# Sequence Changes in a Two-Helix Minibinder Against a SARP Family Transcriptional Activator

The target is a DNA-binding transcriptional activator of the SARP family from Actinomycetes, and the sequence shown may be only one domain of it. Proteins of this family are best known for switching on antibiotic biosynthesis genes.

Target sequence: MESGDRPAMRVVLLGGFRLLAGDEQVTVSGGSERLLSFVALSGQAVPRTLMAGRLWPDRPERRAYASLRSALARLEDAGRRALDIAAGEVRLSQDARVDVEEARALARRVLDPGLATPARDLSADSVETLSVDLLPGWYDDWAVQEAEEWHQLRLHALEALADDFVAAGRFADAVAAAGVAVRAEPLRESSHAALIRAHLAEGNQAEALRDYERYEQLLEAEMGLRPTALVSDLVAGLRAVAQP

Starting binder sequence, 63 residues: NEAQRKRDEREHRFLFEALYILKRQIRMLEAAGSGNEEELRELKREYKRYKRQYDAVERRLAQ

This is the structural model for those sequences.
């Protein structure tokens, strides 16, 4: 008997929810999407009482539990295959994969201070993966919290990856990676520092200064703040020459 | 002179980070709407306190 004939399940959360059975995208209800996303983001078995309280936070405990029971009973076949449903807890099936967990693993490898970034990770594919938001537009508290944690993690990873590209002499890739981080959070000073370093390493002094001045203007307008030495030291020599 | 400027630069970075975090928290609560007015008032009070310290450090560094 071939136990490996059923399709592999993949829960996609980066860029929005999708469920794949093998290569085929499968449609599930919005309620099923929320349930699957919650379990996939948990990374471990979730007690049913905890799950019910998180998915229906505005209901009394008894009603929330009944809602979970109904939601589990109504799961589509593909959704049910993605889960391992036990009497007191729910977890992701051993056969199911989650894109954001792979993306988190990538980010953590890039950020590991004890290891050089693996050659396979020093790539445009890594930048593309780190460019995507988790469940954009979702407003459940648990989803918003996970999305904010991913946002911070991926921006740190993009900044580190940009510096790794500079060290490898891949300046266009460094500018692209840092540029993603700047566009995702335009007031984030460390992202501008990474972009400025990439421009300077490539010899593009005008671009480095232009980015600094754009950041300075935006920061003053939005926050009433001035750039710190983190970025101003990078362009100090250039600003002195450019002054009237 | 040099040691004092370095201490001021470190304080400047600390205050910058604190103000950045507080401003993001305030903007998030304002976007969420009503129901958290007390927390919002407390954050705005803390922001003003740090902003005064920041402005003082900025003036010292500008000299």
């Amino acid at each position: 008997m071939e136990s490996g004939d059923r399709p592999a399940m993949r829960v996609v959360l980066l860029g929005g929810f999708r469920l794949l059975a093998g290569d085929e995208q499968v449609t599930v209800s919005g309620g099923s999407e929320r349930l699957l996303s919650f379990v996939a983001l948990s990374g471990q078995a979730v007690p049913r009482t905890l799950m019910a309280g998180r998915l229906w936070p505005d209901r009394p405990e008894r009603r929330a539990y009944a809602s979970l029971r109904s939601a589990l009973a109504r799961l589509e076949d593909a959704g049910r295959r993605a889960l391992d449903i036990a009497a007191g807890e729910v977890r992701l099936s051993q056969d199911a994969r989650v894109d954001v967990e792979e993306a988190r693993a990538l980010a953590r490898r890039v950020l590991d201070p004890g290891l050089a970034t693996p050659a396979r990770d020093l790539s445009a594919d890594s930048v593309e993966t780190l460019s995507v938001d988790l469940l954009p537009g979702w407003y459940d508290d648990w989803a918003v919290q996970e999305a904010e944690e991913w946002h911070q993690l991926r921006l740190h990873a993009l900044e580190a990856l940009a510096d790794d590209f500079v060290a490898a002499g891949r300046f266009a890739d460094a500018v692209a990676a840092a540029g993603v981080a700047v566009r995702a959070e335009p007031l984030r000073e460390s992202s501008h520092a990474a972009l400025i370093r990439a421009h300077l390493a490539e010899g593009n002094q005008a671009e480095a200064l232009r980015d600094y001045e754009r950041y300075e203007q935006l920061l003053e307008a939005e926050m009433g703040l001035r750039p710190t030495a983190l970025v101003s030291d990078l362009v100090a020599g250039l600003r002195a020459v450019a002054q009237p | 002179n040099e040691a004092q400027r370095k201490r001021d630069e470190r304080e400047h970075r600390f205050l910058f980070e604190a103000l950045y975090i507080l401003k993001r928290q305030i903007r998030m609560l304002e976007a969420a709407g009503s129901g958290n007015e007390e927390e919002l008032r407390e954050l705005k009070r803390e922001y003003k306190r740090y902003k005064r310290q920041y402005d003082a450090v900025e003036r010292r560094l500008a000299q």

All structures and outcomes here are computed by a structure prediction model, and none has been tested in the laboratory.

The site on the target combines helical and loop residues. Glu148, His151, Gln152, Glu189, Tyr215, Leu219, Glu222 and Met223 lie in helices, as do Ala229, Leu230 and Asp233. The loops contribute Glu185, Leu187 and Arg188, and the stretch from Gly224 to Thr228. The surface is therefore mixed: several acidic side chains surround apolar ones such as Leu219, Met223 and Leu225.

The starting binder meets this surface with two helices. On helix 1, His12 and Arg13 rest against Thr228, and Phe16 lies against Glu189, Leu219, Leu225 and Thr228. Further along, Leu19 touches Leu225, Lys23 touches Met223, and Tyr20 hydrogen-bonds to Glu185 while contacting Leu187, Arg188 and Met223. Arg24 forms salt bridges with Glu148 and Glu185, and Arg27 forms one with Glu222. On helix 2, Lys51 and Tyr54 contact Leu225, Tyr54 also hydrogen-bonds to the backbone of Arg226, and Glu58 lies against Arg226.

Each mutant below is compared with the parent sequence, meaning the best design reached up to that point.

## 1. Glutamate 9 to lysine and leucine 19 to alanine

This mutant carries two replacements on helix 1 of the binder, glutamate 9 to lysine and leucine 19 to alanine. Together they are predicted to be beneficial, and the double mutant becomes the parent sequence. The contacts offer only a partial account. Neither Glu9 nor Lys9 holds a lasting contact with the target here, and Ala19 gives up the contact that Leu19 made with Leu225. Elsewhere, the binder's Tyr20 gains a hydrogen bond to the backbone of the target's Arg188. Because the replacements are made together, the benefit cannot be assigned to either one.

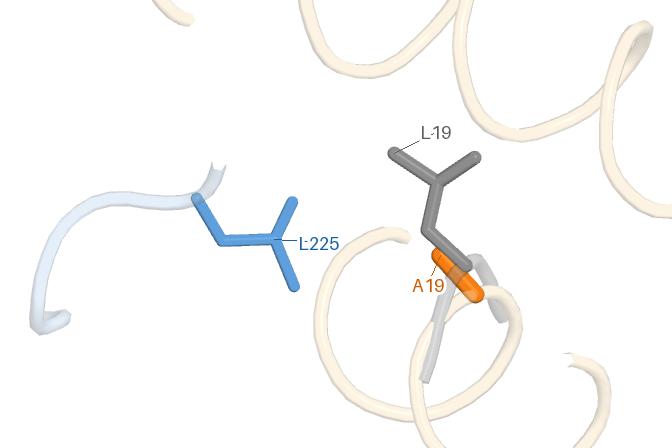
Leucine 19 to alanine in the binder, with the old side chain in gray, the new one in orange and the target's Leu225 in blue. Dashes in these pictures mark polar contacts in a single prediction; a bond that most other predictions lack is treated as absent in the text.

## 2. Tyrosine 20 to valine

The replacement is tyrosine 20 to valine, on helix 1. It is predicted to bind worse, and the parent sequence is retained. In the parent, Tyr20 hydrogen-bonds to the target's Glu185 and to the backbone of Arg188, and it also lies against Leu187 and Met223. With Val20, the model no longer settles on a definite placement at the site. A likely reason is that valine is smaller than tyrosine and its side chain cannot form hydrogen bonds.

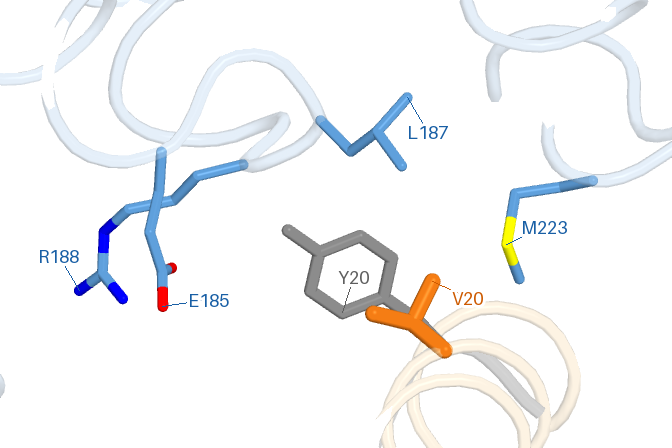
Tyrosine 20 to valine in the binder, shown with Glu185, Leu187, Arg188 and Met223 of the target.

## 3. Arginine 13 to leucine

Here arginine 13, near the start of helix 1, is changed to leucine. The mutant ranks lower in the predictions and is not carried forward. Arg13 forms a salt bridge with the target's Glu189 and also contacts Thr228 and Leu230. Leu13 keeps no more than a light touch on Thr228. The loss of a positive charge opposite an acidic residue probably contributes, since leucine has nothing to offer Glu189 in its place.

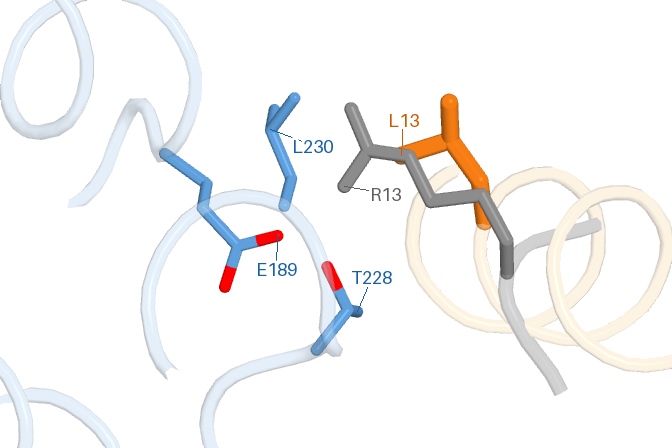
Arginine 13 to leucine in the binder, shown with Glu189, Thr228 and Leu230 of the target.

## 4. Alanine 19 to glutamate

Alanine 19, introduced in the first mutant, is now replaced by glutamate. The predicted effect is strongly negative, and the parent sequence stands. Ala19 itself makes no lasting contact with the target, so no existing interaction is being removed. With Glu19, however, the predicted complex loses its well-defined arrangement. One plausible reading is that a larger, negatively charged side chain is poorly tolerated on a stretch of helix that faces apolar residues such as Met223 and Leu225.

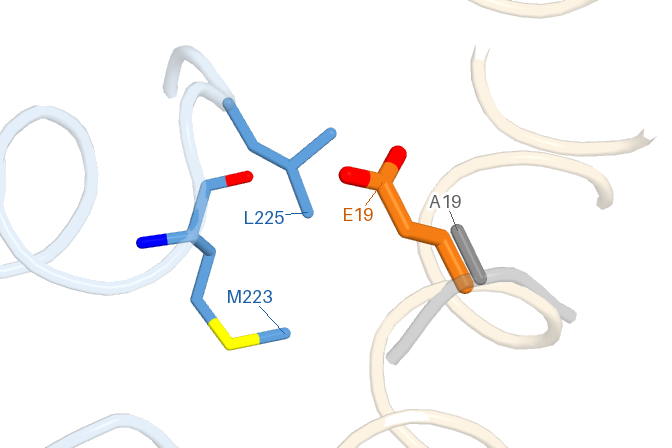
Alanine 19 to glutamate in the binder, laid onto the earlier design's pose, with Met223 and Leu225 of the target.

## 5. Aspartate 55 to phenylalanine

This replacement, aspartate 55 to phenylalanine, lies on helix 2. The mutant is predicted to bind better and becomes the new parent sequence. Asp55 has no lasting contact with the target, whereas Phe55 lies against Leu225. Exchanging a charged side chain for a large apolar one beside a leucine is a reasonable explanation. Other contacts shift as well. The binder's Lys51 gains a hydrogen bond to the backbone of Met223, while Tyr20 loses its bond to the backbone of Arg188 and Arg27 loses one to the backbone of Glu222.

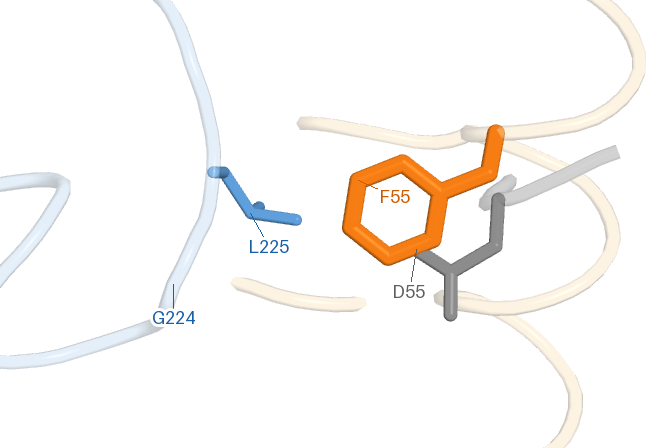
Aspartate 55 to phenylalanine in the binder, shown with Gly224 and Leu225 of the target.

## 6. Phenylalanine 16 to leucine and arginine 24 to tyrosine

Two helix 1 replacements are combined, phenylalanine 16 to leucine and arginine 24 to tyrosine. The double mutant is expected to be a weaker binder, so neither is kept. Leu16 touches the same target residues as Phe16 did: Glu189, Leu219, Leu225 and Thr228. The change at position 24 is more visible, because Arg24 forms salt bridges with Glu148 and Glu185 and Tyr24 has no lasting contact. The binder's Arg13 also loses its salt bridge with Glu189. The loss of positive charge near acidic residues may matter, but the pair does not show how much each replacement contributes.

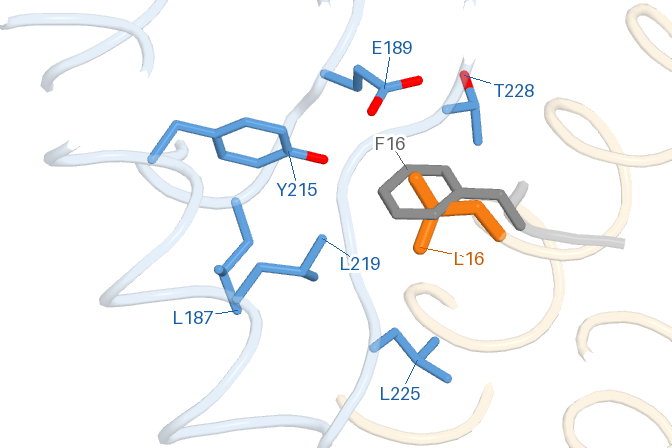
Phenylalanine 16 to leucine in the binder, shown with Leu187, Glu189, Tyr215, Leu219, Leu225 and Thr228 of the target.

## 7. Glutamate 58 to phenylalanine

Glutamate 58, on helix 2, is replaced by phenylalanine. This is predicted to be strongly deleterious, and the parent sequence is unchanged. Glu58 forms a salt bridge with the target's Arg226. Phe58 still lies against Arg226, but without a charge it cannot pair with the arginine. The lost charge pairing is the simplest explanation, although it may not account for the full size of the effect.

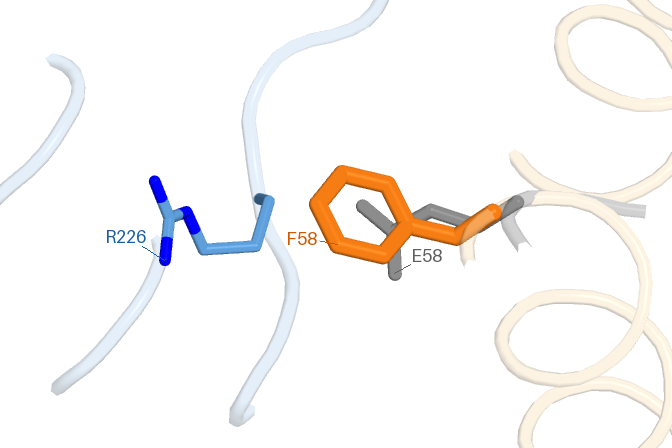
Glutamate 58 to phenylalanine in the binder, shown with Arg226 of the target.

## 8. Tyrosine 20 to glycine

Position 20 is changed again, this time from tyrosine to glycine. The mutant ranks far lower in the predictions and is set aside. In the current parent, Tyr20 hydrogen-bonds to Glu185 and contacts Glu185, Leu187, Arg188 and Met223 of the target. Gly20 has no side chain with which to replace any of this, and the model finds no dependable placement for the complex. Glycine also tends to loosen helices, which could add to the loss.

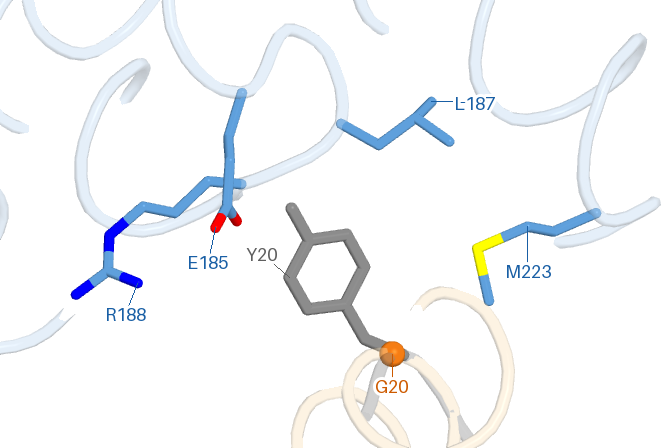
Tyrosine 20 to glycine in the binder, laid onto the earlier design's pose, with Glu185, Leu187, Arg188 and Met223 of the target.

## 9. Phenylalanine 55 to arginine

The phenylalanine now at position 55 of helix 2 is replaced by arginine. The predicted effect is negative, and Phe55 stays. Arg55 forms a hydrogen bond to the backbone of the target's Gly224 but gives up the contact with Leu225. Two helix 1 residues lose contacts too: Phe16 no longer touches Leu225, and Tyr20 no longer lies against Glu185. The new polar contact does not seem to make up for the apolar one lost at Leu225.

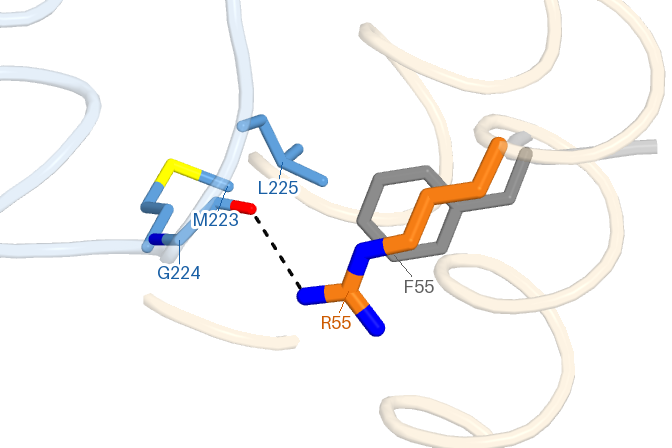
Phenylalanine 55 to arginine in the binder, shown with Met223, Gly224 and Leu225 of the target.

## 10. Tyrosine 54 to phenylalanine

On helix 2, tyrosine 54 is changed to phenylalanine, a replacement that removes only a hydroxyl group. It is nevertheless predicted to bind far worse, and the parent sequence remains. Tyr54 lies against Leu225 and hydrogen-bonds to the backbone of Arg226. Phe54 keeps the aromatic ring but cannot form that bond, and the predicted complex no longer has a clear arrangement. The hydroxyl group therefore appears to be important here.

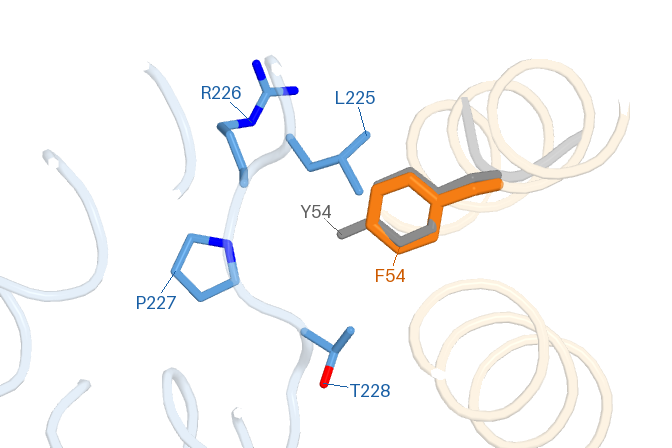
Tyrosine 54 to phenylalanine in the binder, laid onto the earlier design's pose, with Leu225, Arg226, Pro227 and Thr228 of the target.

## 11. Tyrosine 20 to valine and tyrosine 47 to glutamate

This mutant pairs tyrosine 20 to valine, on helix 1, with tyrosine 47 to glutamate, on helix 2. It is predicted to be deleterious, and both tyrosines are kept. Val20 retains contact with Leu187 alone, losing the hydrogen bond to Glu185. Position 47 is marginal in either form: Tyr47 lightly touches Glu222 and Met223, and Glu47 only Met223. The binder's Arg24 gains a hydrogen bond and packing contact with His151, without rescuing the mutant. The result agrees with the earlier valine mutant at position 20, but the share due to Glu47 remains unknown.

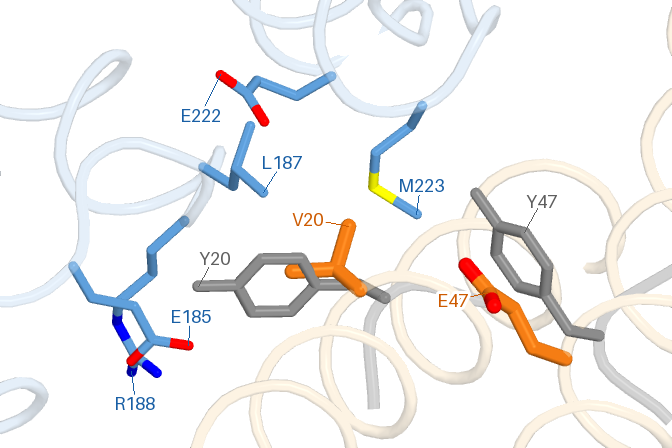
Tyrosine 20 to valine and tyrosine 47 to glutamate in the binder, shown with Glu185, Leu187, Arg188, Glu222 and Met223 of the target.

## 12. Lysine 9 to valine

Lysine 9, near the start of helix 1, is replaced by valine. The change is predicted to be neutral, and the parent sequence, with Lys9, is retained. In the current parent, Lys9 contacts Ala229 and forms a salt bridge with Asp233 of the target. Val9 only grazes Ala229. Since losing the charge pairing makes little predicted difference, this salt bridge seems to contribute little.

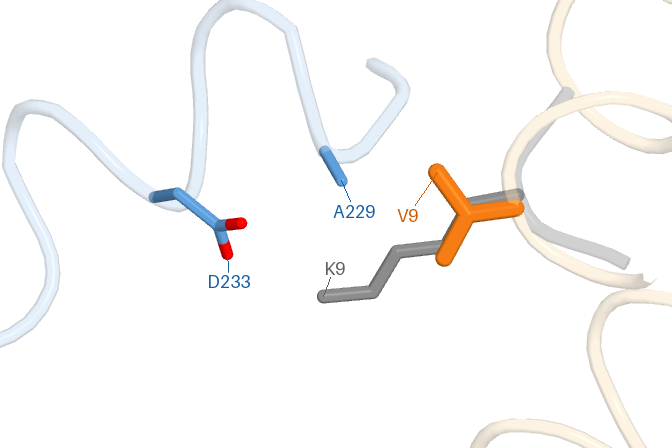
Lysine 9 to valine in the binder, shown with Ala229 and Asp233 of the target.

## 13. Tyrosine 54 to isoleucine

Position 54 is tested with isoleucine in place of tyrosine. The mutant is expected to be a much weaker binder and is not adopted. As with phenylalanine at this position, the hydrogen bond to the backbone of Arg226 cannot form, and the model gives no trustworthy arrangement of the two chains. Isoleucine is apolar and could in principle suit Leu225, but that evidently does not compensate in the prediction.

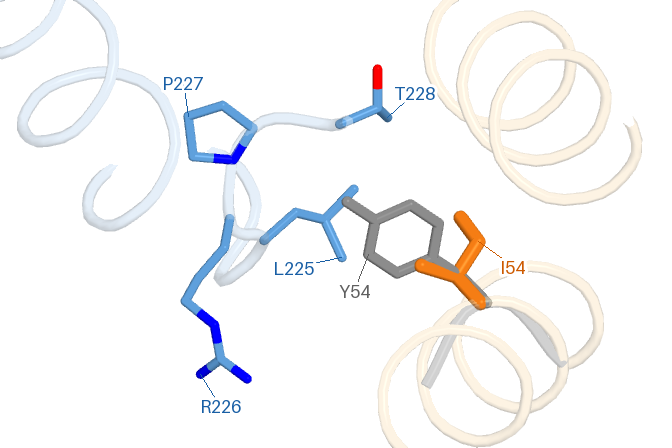
Tyrosine 54 to isoleucine in the binder, laid onto the earlier design's pose, with Leu225, Arg226, Pro227 and Thr228 of the target.

## 14. Phenylalanine 16 to isoleucine and alanine 19 to tryptophan

Two helix 1 replacements are made together, phenylalanine 16 to isoleucine and alanine 19 to tryptophan. The predicted effect is strongly negative, and neither is carried forward. Phe16 contacts Glu189, Leu219, Leu225 and Thr228, while Ala19 only brushes Met223. In the double mutant, neither new side chain has a reliably predicted place at the site. The bulk of tryptophan at a position occupied by alanine is a possible cause, but the loss of Phe16 could be equally responsible.

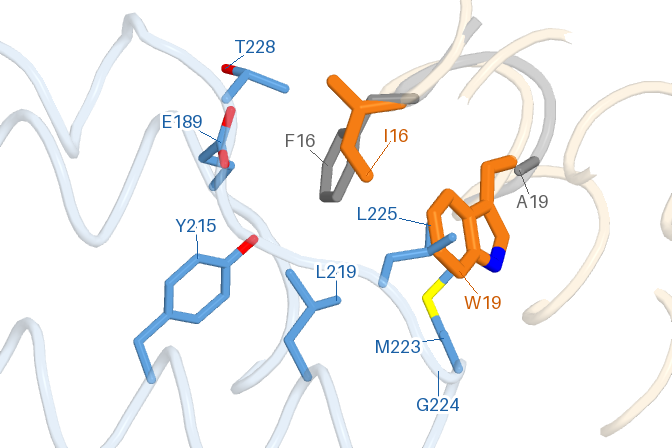
Phenylalanine 16 to isoleucine and alanine 19 to tryptophan in the binder, laid onto the earlier design's pose, with Glu189, Tyr215, Leu219, Met223, Gly224, Leu225 and Thr228 of the target.

## 15. Glutamate 58 to methionine

Glutamate 58 on helix 2 is replaced by methionine. This mutant ranks lower in the predictions, though the drop is smaller than with phenylalanine, and Glu58 is kept. Met58 lies against the target's Arg226 but cannot form the salt bridge. Both uncharged replacements thus keep contact with Arg226 and still rank below glutamate, which suggests that the negative charge matters more than contact alone.

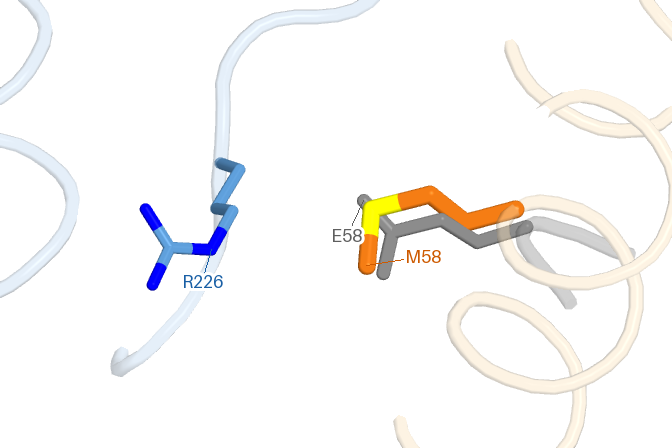
Glutamate 58 to methionine in the binder, shown with Arg226 of the target.

## 16. Tyrosine 20 to histidine

At position 20, tyrosine gives way to histidine. The mutant is predicted to bind far worse, so Tyr20 remains in the parent sequence. His20 makes only slight contact with Glu185, Leu187 and Met223, and both the hydrogen bond to Glu185 and the contact with Arg188 disappear. Histidine is aromatic and polar, but it is smaller than tyrosine, which may explain its weaker hold on these residues.

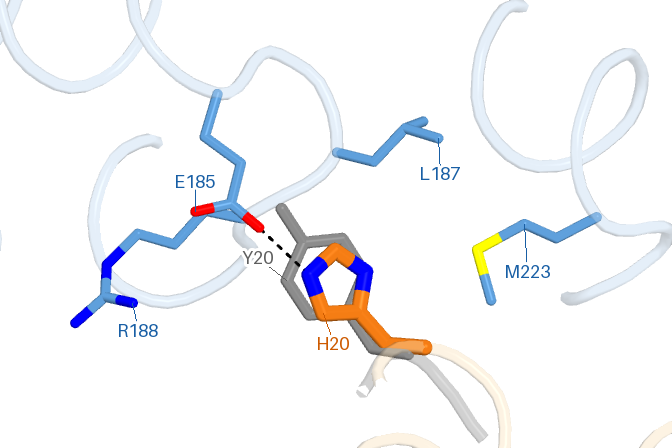
Tyrosine 20 to histidine in the binder, shown with Glu185, Leu187, Arg188 and Met223 of the target.

## 17. Lysine 23 to histidine

Lysine 23, on helix 1, is replaced by histidine. The mutant is predicted to bind far better and becomes the parent sequence. The contacts do not explain the size of this gain. Lys23 hydrogen-bonds to the backbone of the target's Glu222 and lies against Met223, and His23 does exactly the same. The result shows that histidine can take over both roles, but the source of the improvement remains open.

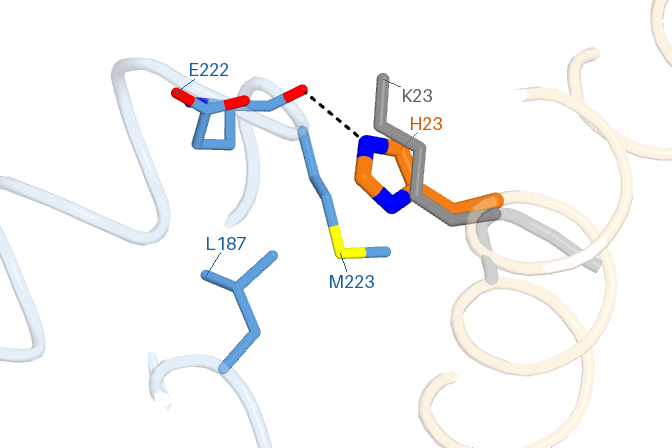
Lysine 23 to histidine in the binder, shown with Leu187, Glu222 and Met223 of the target.

## The best predicted sequence

The lysine 23 to histidine mutant is the best design overall, and it ranks far higher than the starting binder in the predictions. It differs from the start by four replacements: glutamate 9 to lysine, leucine 19 to alanine, lysine 23 to histidine and aspartate 55 to phenylalanine.

Best binder sequence: NEAQRKRDKREHRFLFEAAYILHRQIRMLEAAGSGNEEELRELKREYKRYKRQYFAVERRLAQ

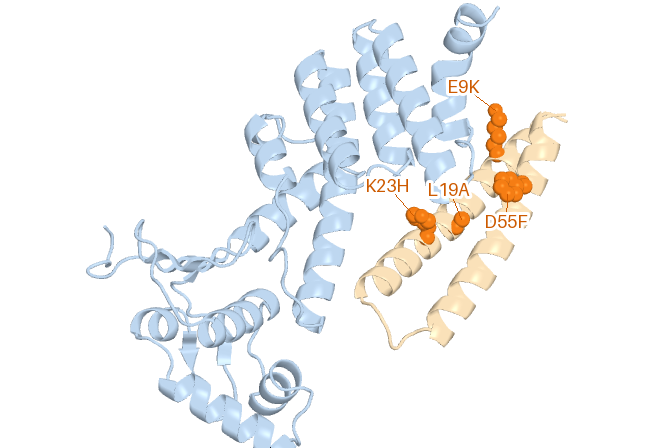
The whole complex, with the target in pale blue, the binder in pale orange and the side chains that differ from the starting design as orange spheres.

## What this target wants from a binder

The predictions favor tyrosine at two positions. On helix 1, Tyr20 combines a hydrogen bond to Glu185 with contacts to Leu187, Arg188 and Met223, and valine, glycine and histidine all fare worse. On helix 2, Tyr54 reaches both Leu225 and the backbone of Arg226. Neither phenylalanine nor isoleucine can replace it, so an apolar side chain alone is not enough there.

Charge should be matched to the target. Arg13 suits Glu189, and Glu58 suits Arg226; uncharged replacements at either position are predicted to be worse. Arg24 faces Glu148 and Glu185 and is probably worth keeping, although its only replacement was tested alongside another. Not every salt bridge carries weight, however: the one between Lys9 and Asp233 appears dispensable.

Leu225 favors an apolar partner at position 55, where phenylalanine ranks above both aspartate and arginine. Phe16 also touches Leu225 and is best retained, with the caution that it was never changed alone. At position 19, the small alanine is the safer choice. Glutamate is clearly unfavorable there, while the evidence against tryptophan and leucine comes from combined replacements. Histidine is strongly favored over lysine at position 23, for reasons the contacts do not reveal.

The main things to avoid are the loss of the tyrosine hydrogen bonds, the removal of charges that face an opposite charge at positions 13 and 58, and a negative charge at position 19.